# Designing a minibinder for a DUF2695 domain-containing protein

How does a small helical protein grip a surface crowded with charged and polar side chains? Water already satisfies such groups, so a binder must replace the interactions it strips away while covering whatever nonpolar surface is available. Our target, a DUF2695 domain-containing protein from Pseudomonadota, poses this problem in two forms. One part of the site surrounds a tryptophan with basic residues, while another mixes acidic, amide and nonpolar side chains.

The target sequence, which may be one domain of the protein, is: MKTALGSRVAFMKTEDRNRKNAWKAQQRQEAQSAFPLSNVLLESLFQSVETRVENEGCDHTYRFTSGWLSDHQLASTPVLDWLAEHGGFCDCEVVANARDHWEQNK

The starting minibinder has 85 residues: MDVIEALFELEEAIKSVKRNIKRMEERGYLSEDFLERRLKYLRRKYREIVSENPDKEVRKWAFILLFEAFKELGLLKLFFKFFLQ

Modelled complex:
């Protein structure tokens, strides 16, 4: 027996499911266009920060993320803004959350 | 923005926050500050939908989506703090 919520969620019938799939494909392309660095650089960033967090712990700042950006002579503001938009407000959140966003859309 | 696509956007934002919370919990990094930041993000998304779509049905469904998500997460106290004040 369908609940009222289930019935209203199900107003996304077959045509709406196809529309949602098309919308998701567009969202993935838009997400890729918003990546602030190449996939090679983003993978390097996430791997480096993960290693440092595993070995030294997170002090709940961007210290490793900012250090990596500085070492690569990259402007920090556009990357940090993007990381924060996707749940990365410190090094451990960058590795857990922003990396997940990137992995889902790369 | 189309009403249906606004609801899609909210559903995806909720899914993303649920994954974020689960990952932080599994890693032992979950904090009240993190939860509040992600809930404020969802509140911003909800407010955008409400402001762009005055239709009562849209507001009702957006609220239901958020309520059900917070119930599933065991976060109803925070839900009421941020969405009914």
């Amino acid at each position: 027996m369908k609940t009222a919520l289930g019935s209203r969620v199900a107003f996304m019938k077959t045509e709406d499911r196809n529309r949602k799939n098309a919308w998701k494909a567009q969202q993935r392309q838009e997400a890729q266009s918003a990546f602030p660095l190449s996939n090679v650089l983003l993978e390097s960033l996430f791997q480096s920060v993960e290693t440092r967090v595993e070995n030294e712990g997170c002090d709940h700042t961007y210290r490793f993320t900012s250090g990596w950006l500085s070492d690569h002579q990259l402007a920090s503001t556009p990357v940090l803004d993007w990381l924060a938009e996707h749940g990365g407000f410190c090094d451990c959140e960058v590795v857990a959350n922003a990396r997940d966003h990137w992995e889902q859309n790369k | 923005m189309d009403v249906i696509e606004a609801l899609f956007e909210l559903e995806e934002a909720i899914k993303s926050v649920k994954r974020n919370i689960k990952r932080m919990e599994e890693r032992g990094y979950l904090s009240e500050d993190f939860l509040e930041r992600r809930l404020k993000y969802l509140r911003r998304k909800y407010r955008e939908i409400v402001s762009e779509n005055p239709d009562k049905e849209v507001r009702k469904w957006a609220f239901i989506l958020l309520f059900e998500a917070f119930k599933e997460l065991g976060l109803l106290k925070l839900f009421f703090k941020f969405f009914l004040q």

All structures and binding outcomes described here are computational predictions, and none comes from an assay. Each trial makes substitutions in the incumbent, the best design so far, and is judged against it.

In the starting model, binder helix 1 runs past target Arg19, Lys20 and Trp23 and continues toward target Ala96, Asn97 and Asp100. The following binder loop and helix 2 meet the target around its Cys92 and Glu93.

## Trial 1: Arg27→His

Arg27→His leaves predicted binding about the same. Binder Arg27, in helix 1, only grazes target Glu50, Val95 and Ala96, and histidine keeps a marginal contact with Glu50. In this pose the arginine seems to have little to lose. The starting design remains the incumbent.

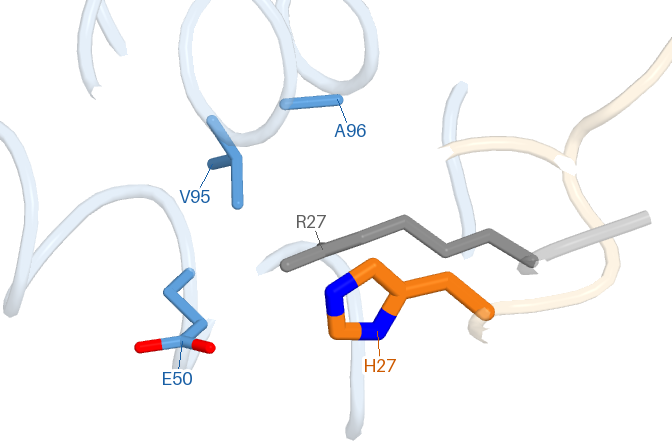
Binder Arg27→His is shown with the old side chain in gray, the new one in orange, and target Glu50, Val95 and Ala96 in blue. Here and below, any dashes link polar atoms that lie close in one sampled model; the text counts only contacts that most of the models share.

## Trial 2: Glu11→Asn and Tyr29→Thr

Together, Glu11→Asn and Tyr29→Thr are predicted to diminish binding greatly. In the incumbent, Glu11 on helix 1 forms a salt bridge with target Lys20, and the loop residue Tyr29 rests against target Val53 and Cys92. The variant loses a charge and a ring, and it cannot be placed reliably on the target. We cannot apportion the loss, and neither substitution is kept.

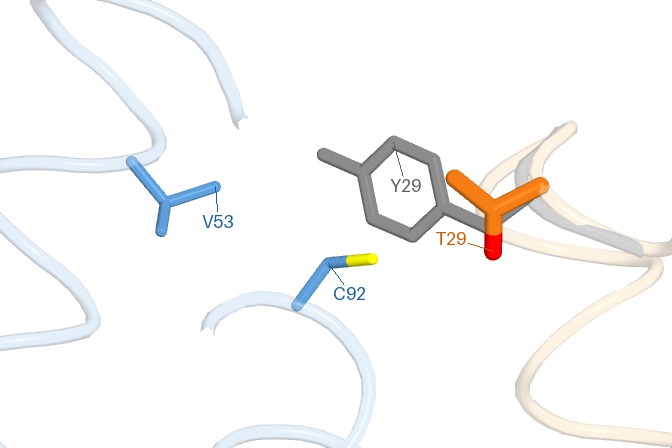
Binder Tyr29→Thr is overlaid on the incumbent's pose beside target Val53 and Cys92.

## Trial 3: Glu5→Gln and Trp61→Val

With Glu5→Gln and Trp61→Val, predicted affinity is essentially unchanged. Binder Gln5, in helix 1, gives up the salt bridge to target Arg19 but still lies against target Trp23. On helix 3, valine contacts target Leu5 as the larger tryptophan does. Neither that salt bridge nor the binder's indole ring appears essential, and the incumbent stays.

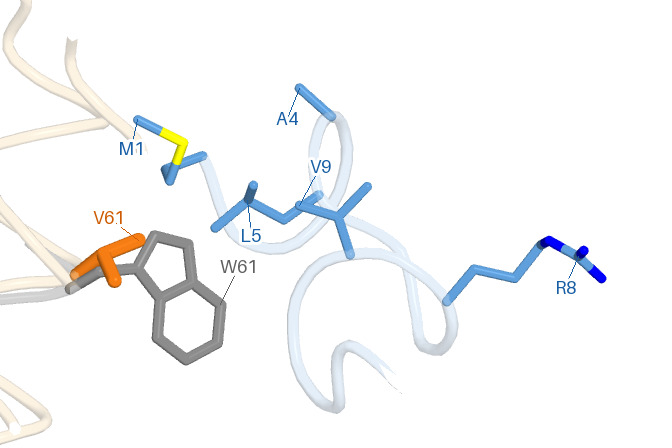
Binder Trp61→Val appears with target Met1, Ala4, Leu5, Arg8 and Val9.

## Trial 4: Glu11→Ala and Phe34→Arg

The variant carrying Glu11→Ala and Phe34→Arg is a far poorer predicted binder and is dropped. Alanine cannot pair with target Lys20, and arginine replaces a helix 2 ring that covers target Glu93 and Asn97. A nearby glutamate might seem to invite arginine, but burying a charge is costly unless the geometry suits it. This remains conjecture, since the variant has no dependable pose and two residues change at once.

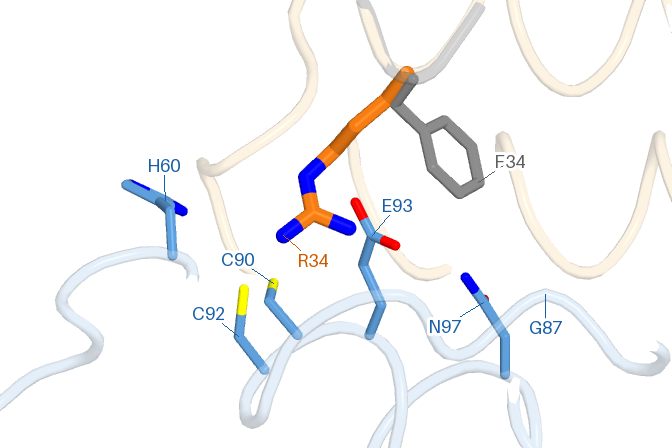
Binder Phe34→Arg is overlaid on the incumbent's pose among target His60, Gly87, Cys90, Cys92, Glu93 and Asn97.

## Trial 5: Arg19→Lys and Arg27→Tyr

Predicted binding holds steady with the binder substitutions Arg19→Lys and Arg27→Tyr, both in helix 1. The salt bridge from binder Arg19 to target Asp100 gives way to glancing contacts with target Asp100 and Gln104, while Tyr27 settles against target Ala96. A loss and a gain may cancel, or both may be small. The incumbent stands.

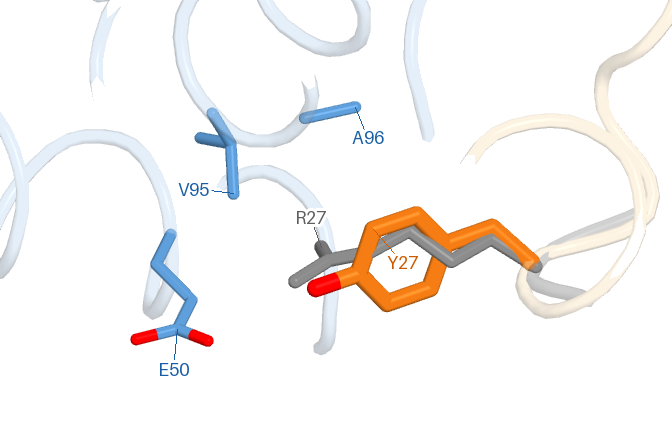
Binder Arg27→Tyr is shown near target Glu50, Val95 and Ala96.

## Trial 6: Phe8→Lys and Phe34→Arg

With Phe8→Lys and Phe34→Arg, predicted affinity decreases sharply, and the pair is discarded. Binder Phe8, in helix 1, nestles against target Arg19, Lys20 and Trp23, whose methylene chains and indole offer nonpolar surface. Lysine would bring positive charge into this basic patch, while the binder also loses its ring over target Glu93 and Asn97. Either change could be responsible, and there is no reliable pose to consult.

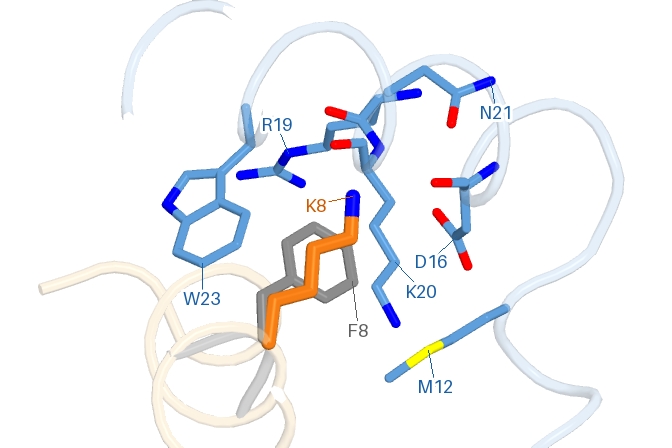
Binder Phe8→Lys is overlaid on the incumbent's pose with target Met12, Asp16, Arg19, Lys20, Asn21 and Trp23.

## Trial 7: Glu5→Asp and Phe34→Tyr

Glu5→Asp with Phe34→Tyr gives a comparable predicted binder. Binder Asp5 preserves the salt bridge to target Arg19 and the contact with target Trp23. Binder Tyr34 still covers target Glu93 and Asn97 and adds a hydrogen bond to the latter, which may merely replace one to water. The incumbent is retained.

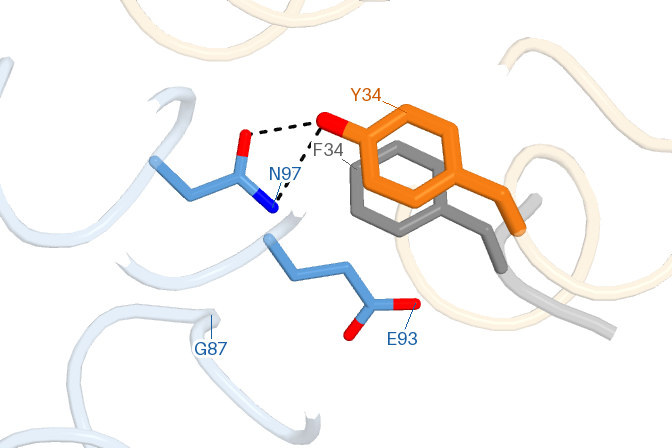
Binder Phe34→Tyr appears beside target Gly87, Glu93 and Asn97.

## Trial 8: Asp2→Thr and Trp61→Ile

Asp2→Thr and Trp61→Ile make little difference to predicted affinity and are not kept. Near the binder's amino terminus, threonine trades a salt bridge with target Arg19 for a hydrogen bond. Ile61 loses the contact with target Leu5, again suggesting a peripheral position. Elsewhere, binder Ser16 gains a hydrogen bond to target Asp100, and binder Arg38 meets target Asn97.

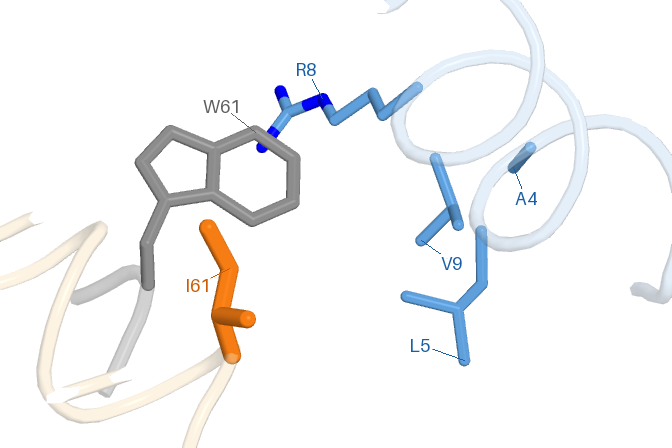
Binder Trp61→Ile is shown with target Ala4, Leu5, Arg8 and Val9.

## Trial 9: Leu7→Lys and Glu11→Phe

After Leu7→Lys and Glu11→Phe, predicted binding is much as before. Neither new helix 1 residue makes lasting contact with the target, so both Leu7's faint touch on target Met12 and Glu11's salt bridge to target Lys20 disappear. That bridge seems dispensable here, which cautions against blaming its loss alone for trials 2 and 4. The incumbent stays.

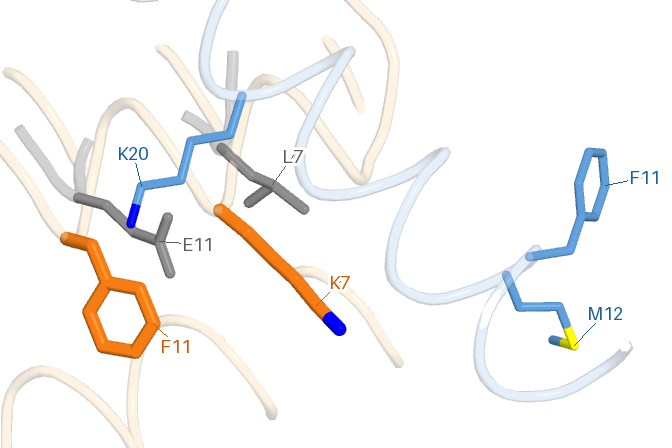
Binder Glu11→Phe and Leu7→Lys appear with target Phe11, Met12 and Lys20.

## Trial 10: Phe8→Asp and Glu68→Gly

Predicted binding is far weaker with Phe8→Asp and Glu68→Gly, so both are set aside. The variant's placement is uncertain. Aspartate complements the charge of target Arg19 and Lys20 but cannot supply the broad face that Phe8 presents to them and to target Trp23. Taken with trial 6, this suggests that the ring matters. However, although binder Glu68 has no persistent target contact, glycine there could destabilize helix 3.

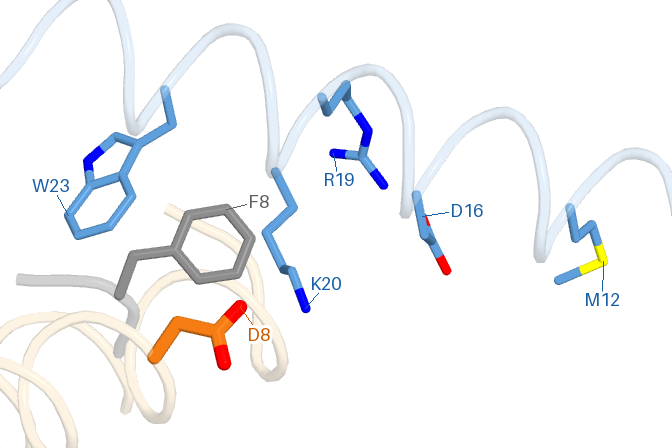
Binder Phe8→Asp is shown among target Met12, Asp16, Arg19, Lys20 and Trp23.

## Trial 11: Glu11→Lys

Glu11→Lys alone is predicted to diminish binding and is not adopted. It turns the salt bridge partner of target Lys20 into a like charge, and no trustworthy pose emerges. Because phenylalanine is tolerated here in trial 9, repulsion is a likelier explanation than the missing bridge alone.

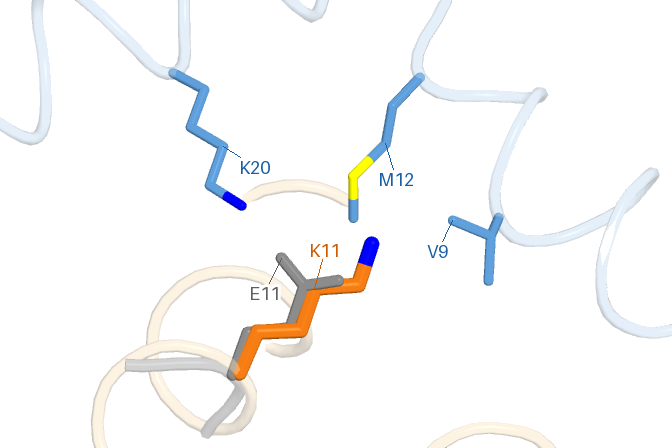
Binder Glu11→Lys is overlaid on the incumbent's pose near target Val9, Met12 and Lys20.

## Trial 12: Tyr29→Glu

Tyr29→Glu is predicted to boost binding greatly. In the binder loop, glutamate keeps tyrosine's contact with target Cys92 but lets go of target Val53. Helix 2 also changes partners: binder Phe34 gains contacts with target Gly87 and Phe89, and binder Arg38 hydrogen-bonds to the backbone of target Glu85, while binder Arg37 loses its salt bridge to target Glu93.

The gain belongs to this single substitution, yet glutamate's own contacts do not explain it. Perhaps it lets the neighbouring helix sit more favorably. This variant becomes the incumbent.

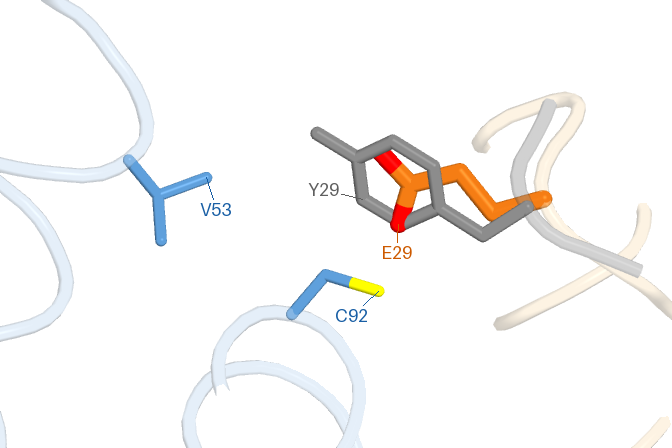
Binder Tyr29→Glu appears beside target Val53 and Cys92.

## Trial 13: Arg38→Gln and Leu78→Glu

When Arg38→Gln and Leu78→Glu are added, predicted affinity increases by a large margin. Binder Arg38, on helix 2, contacts target Gly87, Phe89 and the Glu85 backbone, whereas glutamine hydrogen-bonds to target Asn97. Amides suit each other because each can donate and accept hydrogen bonds. Position 78, on binder helix 4, has no stable target contact before or after, although an indirect contribution cannot be excluded.

The pose also shifts. Binder Glu9 and Glu12 gain contacts with target Trp23 and Lys24, respectively, and binder Ser16 hydrogen-bonds to target Asp100. Binder Arg23 loses its packing and salt bridge with that aspartate, and binder Asn20 stops packing against target Asn97. The benefit may come from this wider reseating. Both substitutions join Glu29 in the new incumbent.

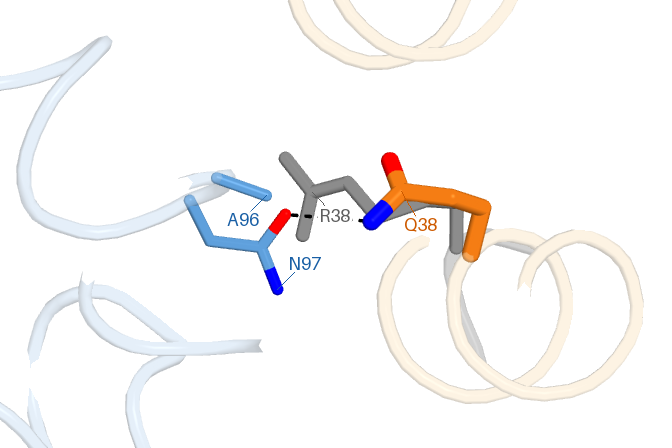
Binder Arg38→Gln is shown with target Ala96 and Asn97, with the previous binder overlaid on the new pose.

## Trial 14: Asn20→Gln and Arg27→Leu

Asn20→Gln with Arg27→Leu leaves predicted affinity roughly level. In the incumbent's present pose, binder Arg27 forms salt bridges with target Glu50 and Glu54, both of which leucine forfeits. Also on helix 1, Gln20 stays against target Ala96 but lacks asparagine's hydrogen bond to target Asn97. One like-charge encounter, binder Glu29 with target Glu54, disappears as another, binder Arg23 with target Arg99, appears. The contacts do not reveal why the losses are tolerated. The incumbent stands.

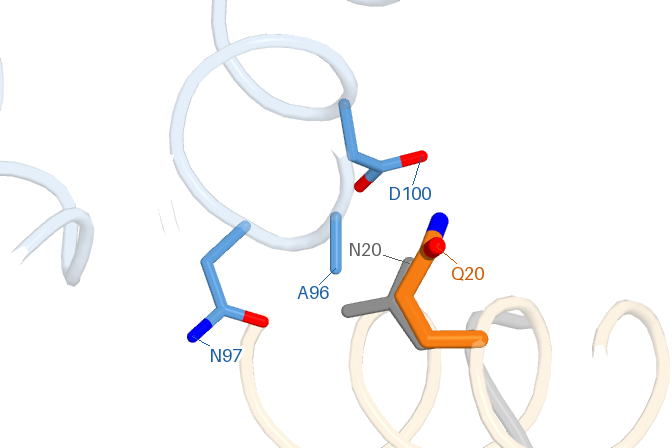
Binder Asn20→Gln appears with target Ala96, Asn97 and Asp100.

## Trial 15: Arg27→Leu

With Arg27→Leu alone, predicted binding is much weaker, and the incumbent is retained. Leucine only brushes target Glu50 and Glu54, and binder Arg23 again approaches target Arg99. The lost salt bridges plausibly matter, but their value depends on context. Position 27 tolerates change in the starting pose, where they are absent, and the same leucine is tolerated alongside Gln20. Relief of the repulsion between binder Glu29 and target Glu54, seen in trial 14 but not here, may contribute to that rescue.

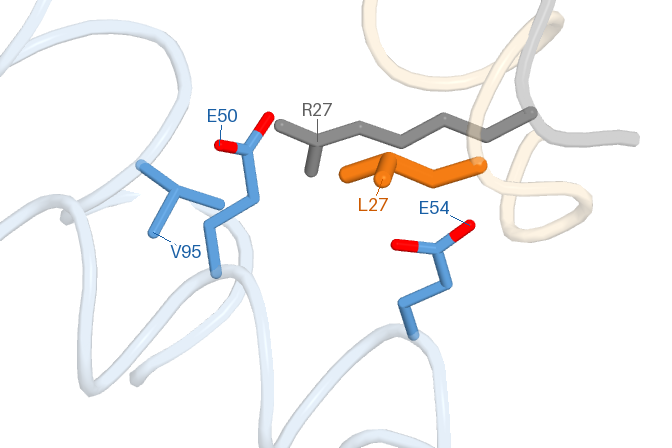
Binder Arg27→Leu is shown near target Glu50, Glu54 and Val95, with the previous binder overlaid on the variant's pose.

## Trial 16: Asn20→Gln and Tyr41→Val

Combining Asn20→Gln with Tyr41→Val yields a much poorer predicted binder, and neither is kept. Binder Gln20 touches target Ala96 and hydrogen-bonds to its backbone rather than to target Asn97. On helix 2, Tyr41 spans target Gly87 and Asn97, but the shorter valine reaches only Gly87. Binder Arg27 also loses its bridge to target Glu50.

A new contact between binder Trp61 and target Val9 does not compensate, nor does the separation of binder Glu29 from target Glu54. Since Gln20 is tolerated in trial 14, suspicion falls on the missing tyrosine, although no variant isolates it.

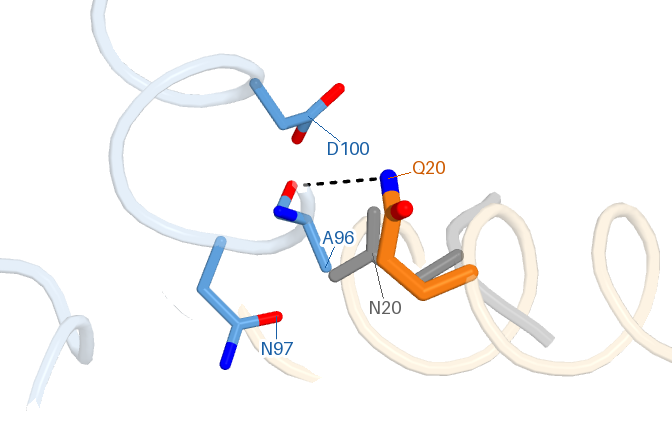
Binder Asn20→Gln is drawn beside target Ala96, Asn97 and Asp100.

## The resulting design

The best design is that of trial 13. It carries Tyr29→Glu, Arg38→Gln and Leu78→Glu, has a confidently modelled interface, and is a far better predicted binder than the starting design.

Its sequence is: MDVIEALFELEEAIKSVKRNIKRMEERGELSEDFLERQLKYLRRKYREIVSENPDKEVRKWAFILLFEAFKELGLLKEFFKFFLQ

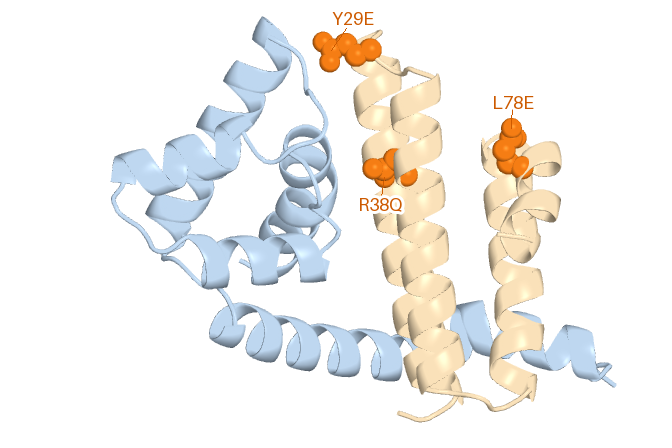
The whole final complex shows the target in pale blue and the binder in pale orange, with the side chains that differ from the start as orange spheres.

## What this target wants from a binder

At the basic patch, the predictions favor an aromatic ring surrounded by acidic side chains. Binder Phe8 lies against target Arg19, Lys20 and Trp23, while binder Asp2 and Glu5 pair with that arginine, and binder Glu11 and Glu12 with that lysine. Several of these salt bridges appear individually replaceable. Lysine at position 11 is disfavored, and so are both variants with a charge at position 8, although each carries a second substitution.

Around target Ala96, Asn97 and Asp100, the favored design combines polar partners with rings. Binder Asn20 and Gln38 hydrogen-bond to the asparagine, binder Ser16 and Arg19 engage the aspartate, and binder Phe34 and Tyr41 supply packing. Paired substitutions suggest keeping positions 34 and 41 aromatic rather than using arginine and valine, respectively.

Near the target's glutamates, the favored pose uses positive charge, with binder Arg27 facing target Glu50 and Glu54, and binder Arg37 facing target Glu93. The predictions argue against changing Arg27 alone to leucine in this pose. They strongly favor glutamate over tyrosine at binder position 29, even though it ends up near target Glu54, so each charge is best judged together with the way the whole binder sits.